Mutating a minibinder against a fungal PPPDE domain

The target is a PPPDE domain-containing protein from the Eurotiomycetidae, a group of fungi, and the binder is a 91-residue minibinder. Both chains are numbered from the first residue shown.

Target sequence: MPPTVKLHVAIYRSGVYKHWSLFVEGATDSEKIILHAVGYSTRYRFEMQNSNARQSKSLVELVYLCDVPAFKVEAIKDTAKNAVIHNEFAGYNCQDYVLELLDDLEAEGIIDRGDATYAANKASVKGKQEGLA

Starting design: MKYKIRILSGVPFEKNGKWIALIFLEVTEEDEEGSSSFGLKLESSDIKDEKEGLEWHNKIGDYIEENLGEVDDEDYEKEVLDRIKEFLKKN

Here is the predicted structure of the unmutated complex.
Amino acid sequence: MPPTVKLHVAIYRSGVYKHWSLFVEGATDSEKIILHAVGYSTRYRFEMQNSNARQSKSLVELVYLCDVPAFKVEAIKDTAKNAVIHNEFAGYNCQDYVLELLDDLEAEGIIDRGDATYAANKASVKGKQEGLA
Amino acid sequence: MKYKIRILSGVPFEKNGKWIALIFLEVTEEDEEGSSSFGLKLESSDIKDEKEGLEWHNKIGDYIEENLGEVDDEDYEKEVLDRIKEFLKKN
Repeated sequence: MPPTVKLHVAIYRSGVYKHWSLFVEGATDSEKIILHAVGYSTRYRFEMQNSNARQSKSLVELVYLCDVPAFKVEAIKDTAKNAVIHNEFAGYNCQDYVLELLDDLEAEGIIDRGDATYAANKASVKGKQEGLA
Repeated sequence: MKYKIRILSGVPFEKNGKWIALIFLEVTEEDEEGSSSFGLKLESSDIKDEKEGLEWHNKIGDYIEENLGEVDDEDYEKEVLDRIKEFLKKN
């Protein structure tokens, strides 16, 4: 049985606004990775951390998405690093980054977009996306 | 004791005639494991349009990243907020 990692959207709270990341959860601490865009309007940048989202004091929710083979973790990191960050739009934020990264992972074949469980989980994440106002 | 501060997210918007900057900050104690976070909310009634609102928000973000990467005060939320407000009065 080939080893797998779990993919989650990690949702962090500070007041009403929520920060999102993609959490790649392998079995060991060294296999726990946070992928996100950090910064502020028009000045976001990619960041990768070896960190366990479950230990964040700010974590509100961890939304499971799917399992992926562990040998694909480097491709996930590369996709996240190369994902387009749309700093040309003042409204673009960390939540957009995560959703677009999922789209990229689907396009690369790393995530099976046709899997019913994944599709339902992604829809749940999309329903949590916050409009600015 | 030193606290490392960085911005995770920042969003500008207009509501009820006021411009609002919401800034989500991560705090790491230099010798400790793990991190915590806090949010700042800054408001201005002096902003005329969306371009000015973005510029105002980004002045705040730039100030934080250039000047507030470390703070020594255990009441770091208040120190950060006070220093931002003083910066905005001058600029």

The starting design meets the target through its first strand, neighboring strands and its first helix. In strand 1, the backbones of binder residues Leu8, Ser9 and Gly10 hydrogen-bond with the backbone of target Gly39, while the side chain of Leu8 lies against target His19 and that of Ile7 against target Tyr40. Arg6, in the same strand, forms a salt bridge with target Glu47, although target Arg45, of like charge, is close by. In strand 2, binder Phe24 sits among target Tyr12, Arg13, Ser14 and His19. Helix 1 runs past target Tyr40: binder His57, Asn58, Asp62 and Glu65 all touch it, and the two acids also form salt bridges, Asp62 with target Arg43 and Glu65 with target Arg45.

Each trial mutates the best design so far, called the template, and a variant replaces the template only if it is predicted to bind better. Structures and changes in binding alike are computed here; nothing has been measured.

Trial 1 makes the mutation H57F, in helix 1. In this variant, the interaction with the target is predicted to be weakened, and the template stays as it was. His57 rests against target Tyr40. Phe57 still does, and reaches target Ser41 too, but neighboring Asn58 loses its contact with Tyr40. A likely reason is that the purely nonpolar ring gains too little beside polar Ser41 to repay that loss.

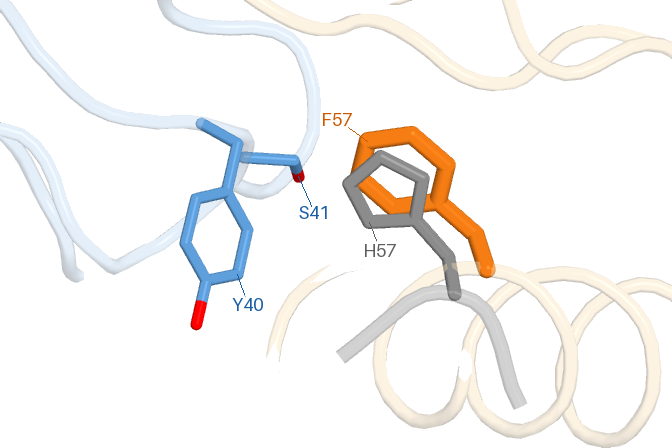
Close-up of H57F, with the old side chain in gray, the new one in orange and target residues Tyr40 and Ser41 in blue. In every panel, a dashed line is a polar contact in that particular model; the text counts only contacts that most of the models share.

Trial 2 joins a mutation in strand 3 to one in helix 1, F38W/E65P. The variant's predicted affinity for the target decreases greatly, and neither mutation is kept. In the template, the backbone of Phe38 hydrogen-bonds to target Ser14, and Glu65 touches target Tyr40 and pairs with target Arg45. The variant has no reliable modelled position on the target, so its new contacts are unknown. Proline cannot carry the charge that Arg45 faces and tends to disrupt helices, which may contribute, but the pair does not show which mutation does the harm.

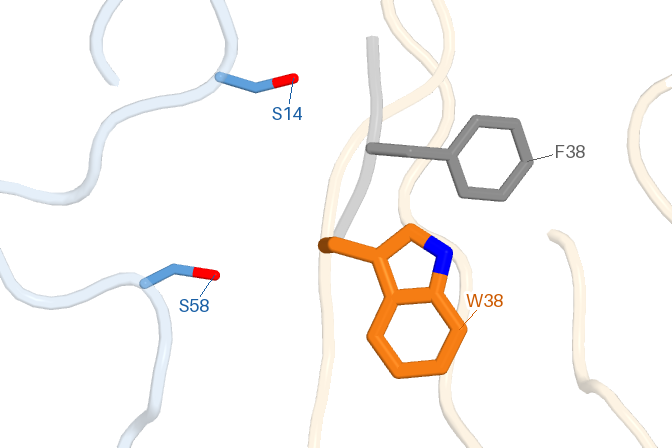
Close-up of F38W, laid onto the earlier design's pose, with target residues Ser14 and Ser58.

Trial 3 tests L8Q/F24Y, one mutation in strand 1 and one in strand 2. The predicted effect on binding is strongly unfavorable, and the template is unchanged. Leu8 lies against target His19, which Phe24 also touches, along with target Tyr12, Arg13 and Ser14. Both mutations add polarity to nonpolar side chains, which plausibly costs buried contact. The variant is not placed with confidence, however, and the two effects cannot be separated here.

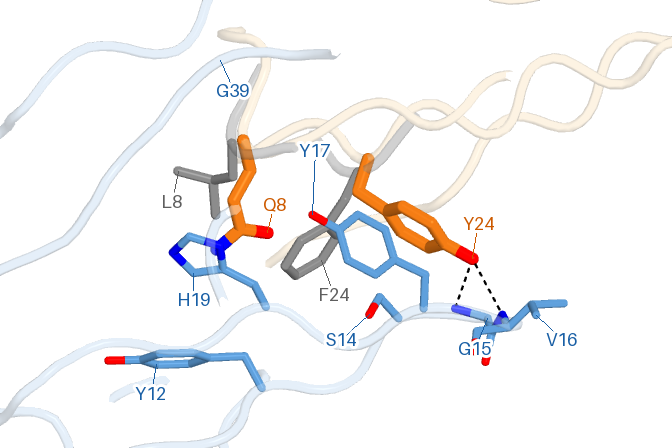
Close-up of L8Q/F24Y, with target residues Tyr12, Ser14, Gly15, Val16, Tyr17, His19 and Gly39.

Trial 4 makes the mutation E65L in helix 1. In this variant, the interaction with the target is predicted to be weakened, so Glu65 remains in the template. Leu65 keeps the contact with target Tyr40 but gives up the salt bridge with target Arg45. Elsewhere, binder Ser9 gains a contact with target Tyr44. The probable cause is the lost charge, since an uncharged side chain leaves Arg45 without its partner.

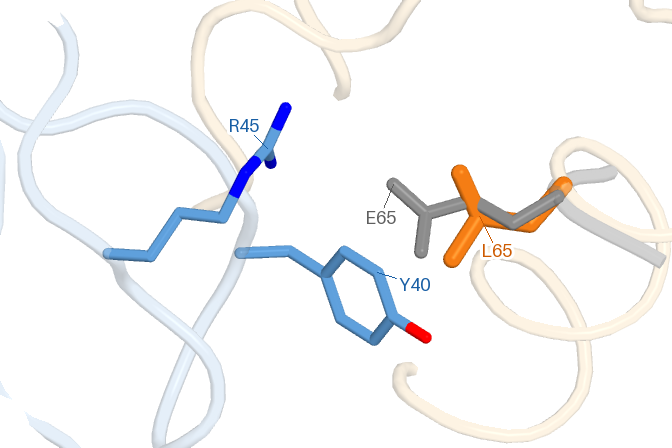
Close-up of E65L, with target residues Tyr40 and Arg45.

Trial 5 combines R6A, in strand 1, with N58G, in helix 1. The predicted affinity of the R6A/N58G variant decreases, and the template stays. Arg6 is the partner of target Glu47; Asn58 lies against target Tyr40 and Arg43 and hydrogen-bonds to target Thr42. Alanine and glycine have no side-chain groups to replace these interactions, which may explain the loss. The variant's pose is uncertain, and the blame cannot be divided between the two positions.

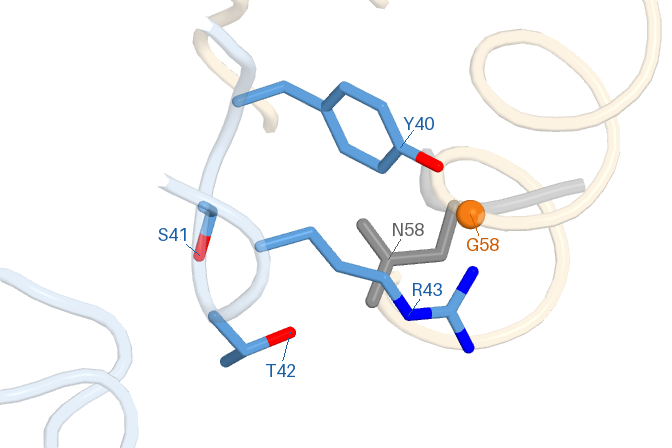
Close-up of N58G, from the R6A/N58G variant, with target residues Tyr40, Ser41, Thr42 and Arg43.

Trial 6 takes position 6 alone, with R6Y. The mutation's predicted effect on binding is unfavorable, and Arg6 is retained. Arginine offers target Glu47 a positive charge, whereas tyrosine is neutral, so losing the salt bridge is a reasonable explanation. Moving away from the like charge of target Arg45 evidently does not make up for it in the prediction. Where Tyr6 itself would settle is not clear from the model.

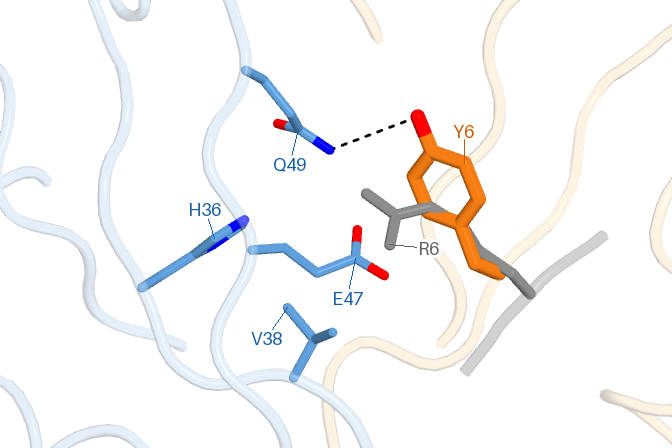
Close-up of R6Y, with target residues His36, Val38, Glu47 and Gln49.

Trial 7 makes the mutation F24Y by itself in strand 2. In the F24Y variant, the interaction with the target is predicted to be weakened, and the template keeps Phe24. The two side chains differ by a single hydroxyl group. Phe24 sits among target Tyr12, Arg13, Ser14 and His19, and the added polar group may be poorly accommodated there. This remains tentative, because the variant is not confidently placed. The trial does show that F24Y is predicted to be harmful without L8Q.

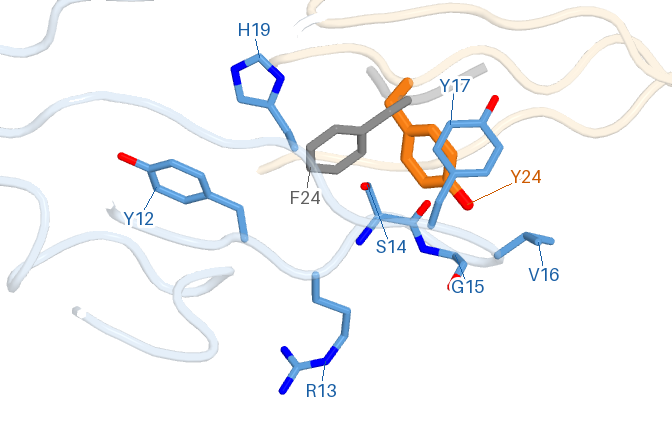
Close-up of F24Y, with target residues Tyr12, Arg13, Ser14, Gly15, Val16, Tyr17 and His19.

Trial 8 makes the mutation S37A in strand 3. The variant's predicted affinity for the target increases greatly, and S37A is carried forward in a new template. Ser37 hydrogen-bonds to target Ser58. Ala37 gives up that bond and instead rests against target Ser14, while binder Phe24 gains a contact with target Lys18. A small nonpolar side chain seems to suit this spot better than a hydroxyl, though such modest changes in contact do not fully account for so large a gain.

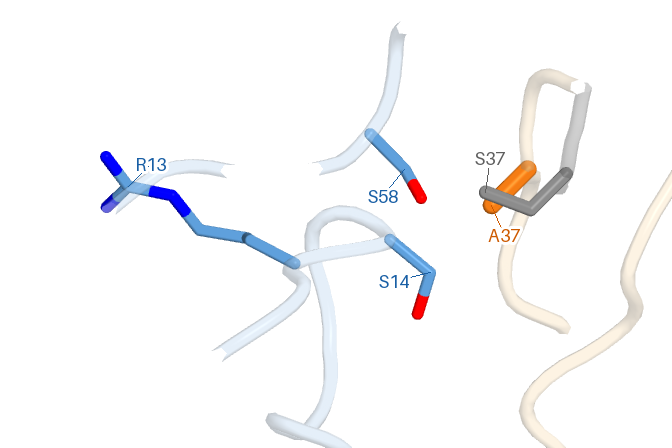
Close-up of S37A, with target residues Arg13, Ser14 and Ser58.

Trial 9 returns to position 65 with E65I, now alongside Ala37. The predicted effect on binding is strongly unfavorable, and the mutation is not kept. Like leucine in the earlier trial, Ile65 still touches target Tyr40 but has no charge to offer target Arg45. The loss of the salt bridge is again the likeliest reason; keeping a nonpolar contact with the tyrosine is not enough.

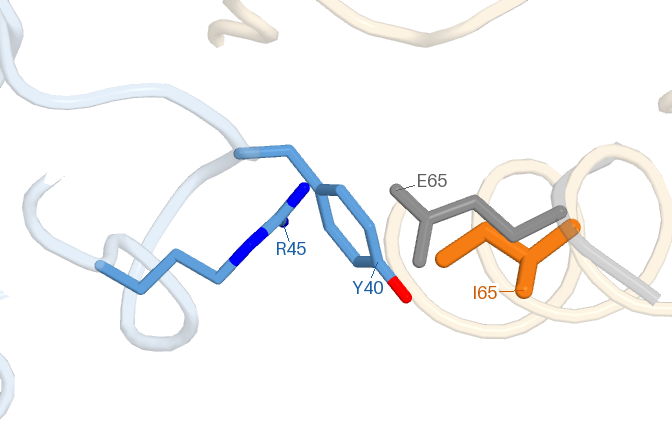
Close-up of E65I, with target residues Tyr40 and Arg45.

Trial 10 makes the mutation G61F in helix 1. In this variant, the interaction with the target is predicted to be greatly weakened, and Gly61 stays. Gly61 has only a marginal contact with target Tyr40. Phenylalanine brings a large ring to a place where the template has no side chain, and crowding against the target is a plausible cause. The model gives no dependable position for the ring, so this cannot be confirmed from the contacts.

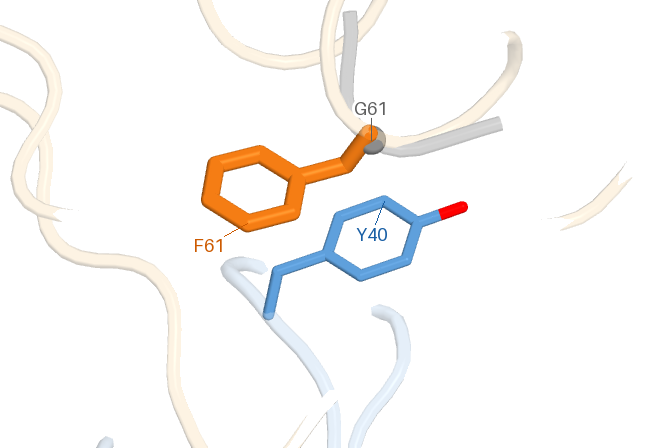
Close-up of G61F, with target residue Tyr40.

Trial 11 makes the mutation E65A in helix 1. The variant's predicted affinity for the target decreases greatly, and Glu65 is retained. Ala65 is too short to do more than graze target Tyr40, and it cannot form the salt bridge with target Arg45. Both losses may matter, but the missing charge is what this variant shares with E65L and E65I.

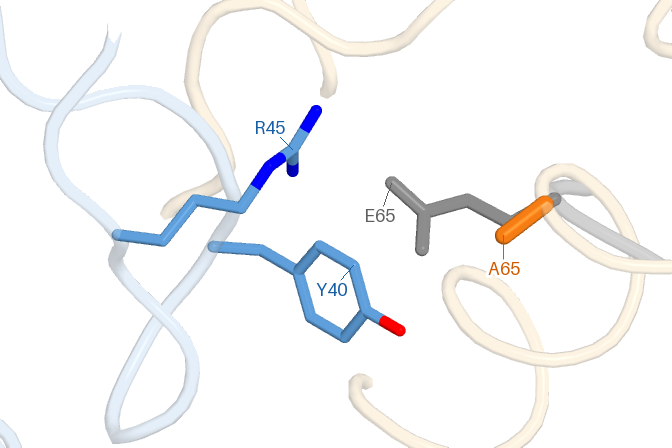
Close-up of E65A, with target residues Tyr40 and Arg45.

Trial 12 pairs V11W, in strand 1, with H57N, in helix 1. The predicted effect on binding is strongly unfavorable, and both mutations are dropped. Trp11 keeps the contacts of Val11 with target Tyr17 and Leu132 and adds target Asn93. Asn57, by contrast, only grazes target Tyr40 and Ser41, against which His57 rests firmly. Binder Arg6 gains a hydrogen bond to target Gln49 and Ile7 a contact with target Gly39, while Phe24 loses target Lys18. The smaller side chain at position 57 may be part of the cause, but the pair leaves this open.

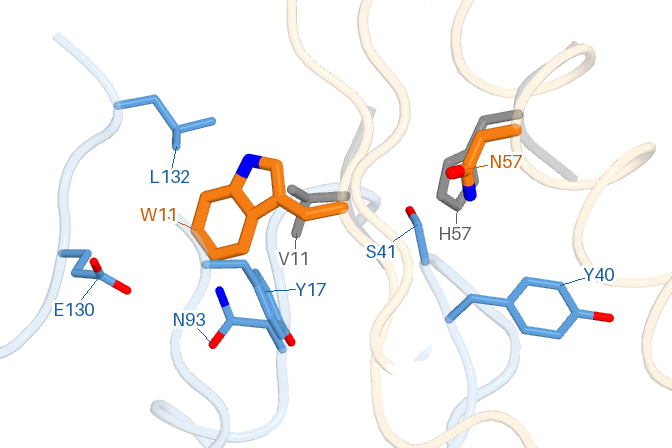
Close-up of V11W/H57N, with target residues Tyr17, Tyr40, Ser41, Asn93, Glu130 and Leu132.

Trial 13 tests F38L/L54D, in strand 3 and helix 1. In this variant, the interaction with the target is predicted to be preserved, and as there is no clear gain, the template does not change. Leu38, like Phe38, makes only slight contact with target Ser14. Leu54 lies against target Thr42 and Ala90, while Asp54 just grazes Ala90. Binder Phe13 gains target Ala133, but Phe24 loses Tyr17 and Asn58 loses Tyr40. These gains and losses may roughly cancel, though the contacts do not prove it.

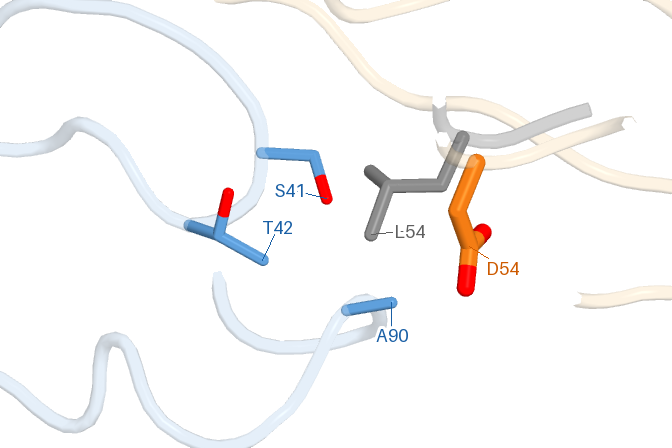
Close-up of L54D, from the F38L/L54D variant, with target residues Ser41, Thr42 and Ala90.

Trial 14 changes two neighbors in strand 1, I7F/L8I. The variant's predicted affinity for the target decreases greatly, and the template keeps Ile7 and Leu8. Ile7 touches target Tyr40; Leu8 touches target His19. All the side chains involved are nonpolar, so a change in polarity cannot be the reason; altered size and shape may be. The variant's position is unreliable, and the two mutations cannot be told apart.

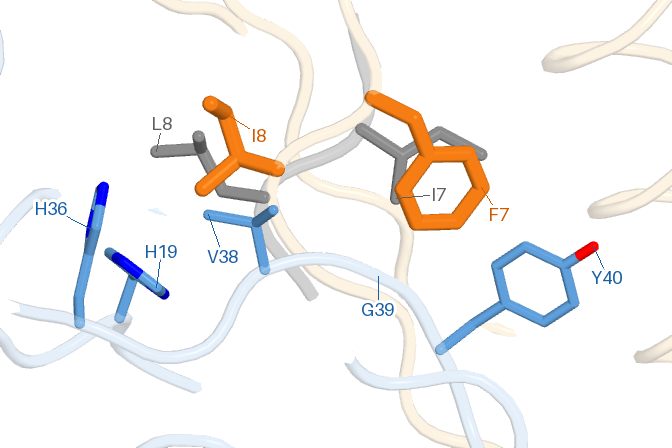
Close-up of I7F/L8I, with target residues His19, His36, Val38, Gly39 and Tyr40.

Trial 15 makes the mutation N58H in helix 1. Its predicted effect on binding is favorable, and N58H joins S37A in the template. His58 keeps the contacts of Asn58 with target Tyr40 and Arg43 and the hydrogen bond to target Thr42, and adds hydrogen bonds to Arg43 and to the backbone of target Ser41. Neighboring His57 also gains a hydrogen bond to that backbone, and binder Phe13 touches target Ala133. Histidine is larger than asparagine yet still polar, which probably lets it do more here.

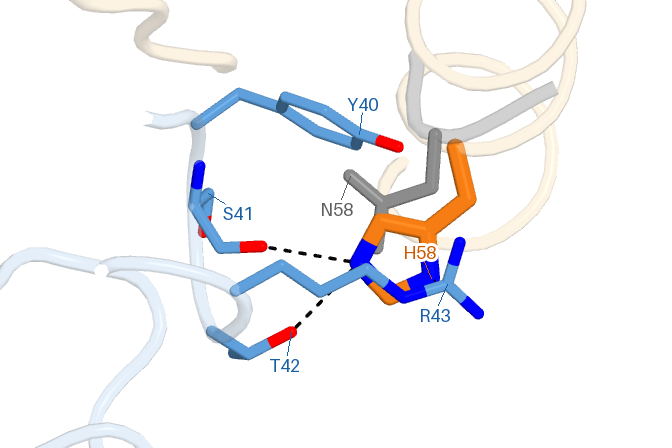
Close-up of N58H, with target residues Tyr40, Ser41, Thr42 and Arg43.

Trial 16 combines P12F, in strand 1, with S35P, in the loop before strand 3. In the P12F/S35P variant, the interaction with the target is predicted to be strengthened, and both mutations enter the template. Phe12 keeps the contact of Pro12 with target Ser41 and extends to target Ala90. Pro35 gains a contact with target Ser56, while the backbone hydrogen bonding with target Lys57 is retained. Added nonpolar contact is a likely reason, but the share of each mutation is unknown.

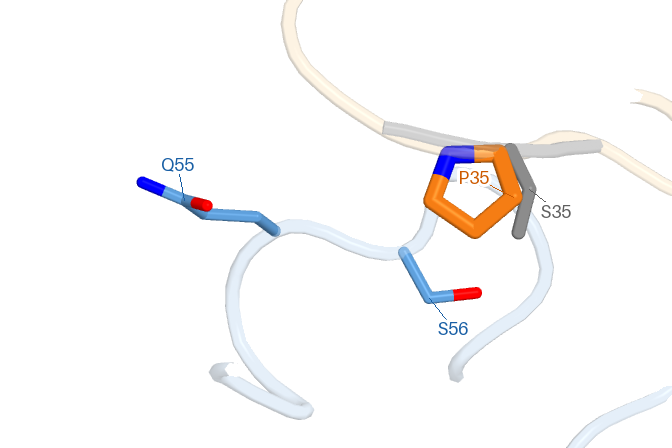
Close-up of S35P, from the P12F/S35P variant, with target residues Gln55 and Ser56.

This last template is the best design overall, with a predicted affinity far above that of the starting design. It carries P12F, S35P, S37A and N58H.

Final design: MKYKIRILSGVFFEKNGKWIALIFLEVTEEDEEGPSAFGLKLESSDIKDEKEGLEWHHKIGDYIEENLGEVDDEDYEKEVLDRIKEFLKKN

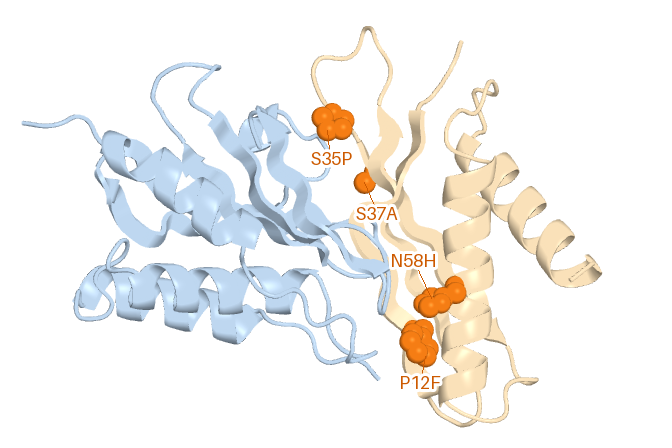
The whole final complex, with the target in pale blue, the binder in pale orange and the side chains that differ from the starting design as orange spheres.

Taken together, the predictions favor a binder that matches this target's charges and fills its nonpolar places without crowding them. Position 65 needs an acid for target Arg45: leucine, isoleucine and alanine are all predicted to be worse. Position 6 needs a positive charge for target Glu47, as R6Y indicates. Asp62, paired with target Arg43, follows the same logic but is never tested.

Around target Tyr40 to Arg43, polar side chains with some size do best. Histidine is favored at position 58, and at position 57 it is preferred to phenylalanine; asparagine there is tested only together with V11W. Position 61 is best left as glycine.

On the strands, position 24 calls for phenylalanine without an added hydroxyl, and position 37 for a small nonpolar residue, alanine. Ile7 and Leu8 are best left alone, though their replacements are tested only in combinations. Phenylalanine at 12 and proline at 35 are favored as a pair, while positions 38 and 54 appear tolerant, again on the evidence of one pair. What to avoid is removing a charge that has a partner on the target, adding polarity at Phe24, or forcing bulk in at Gly61.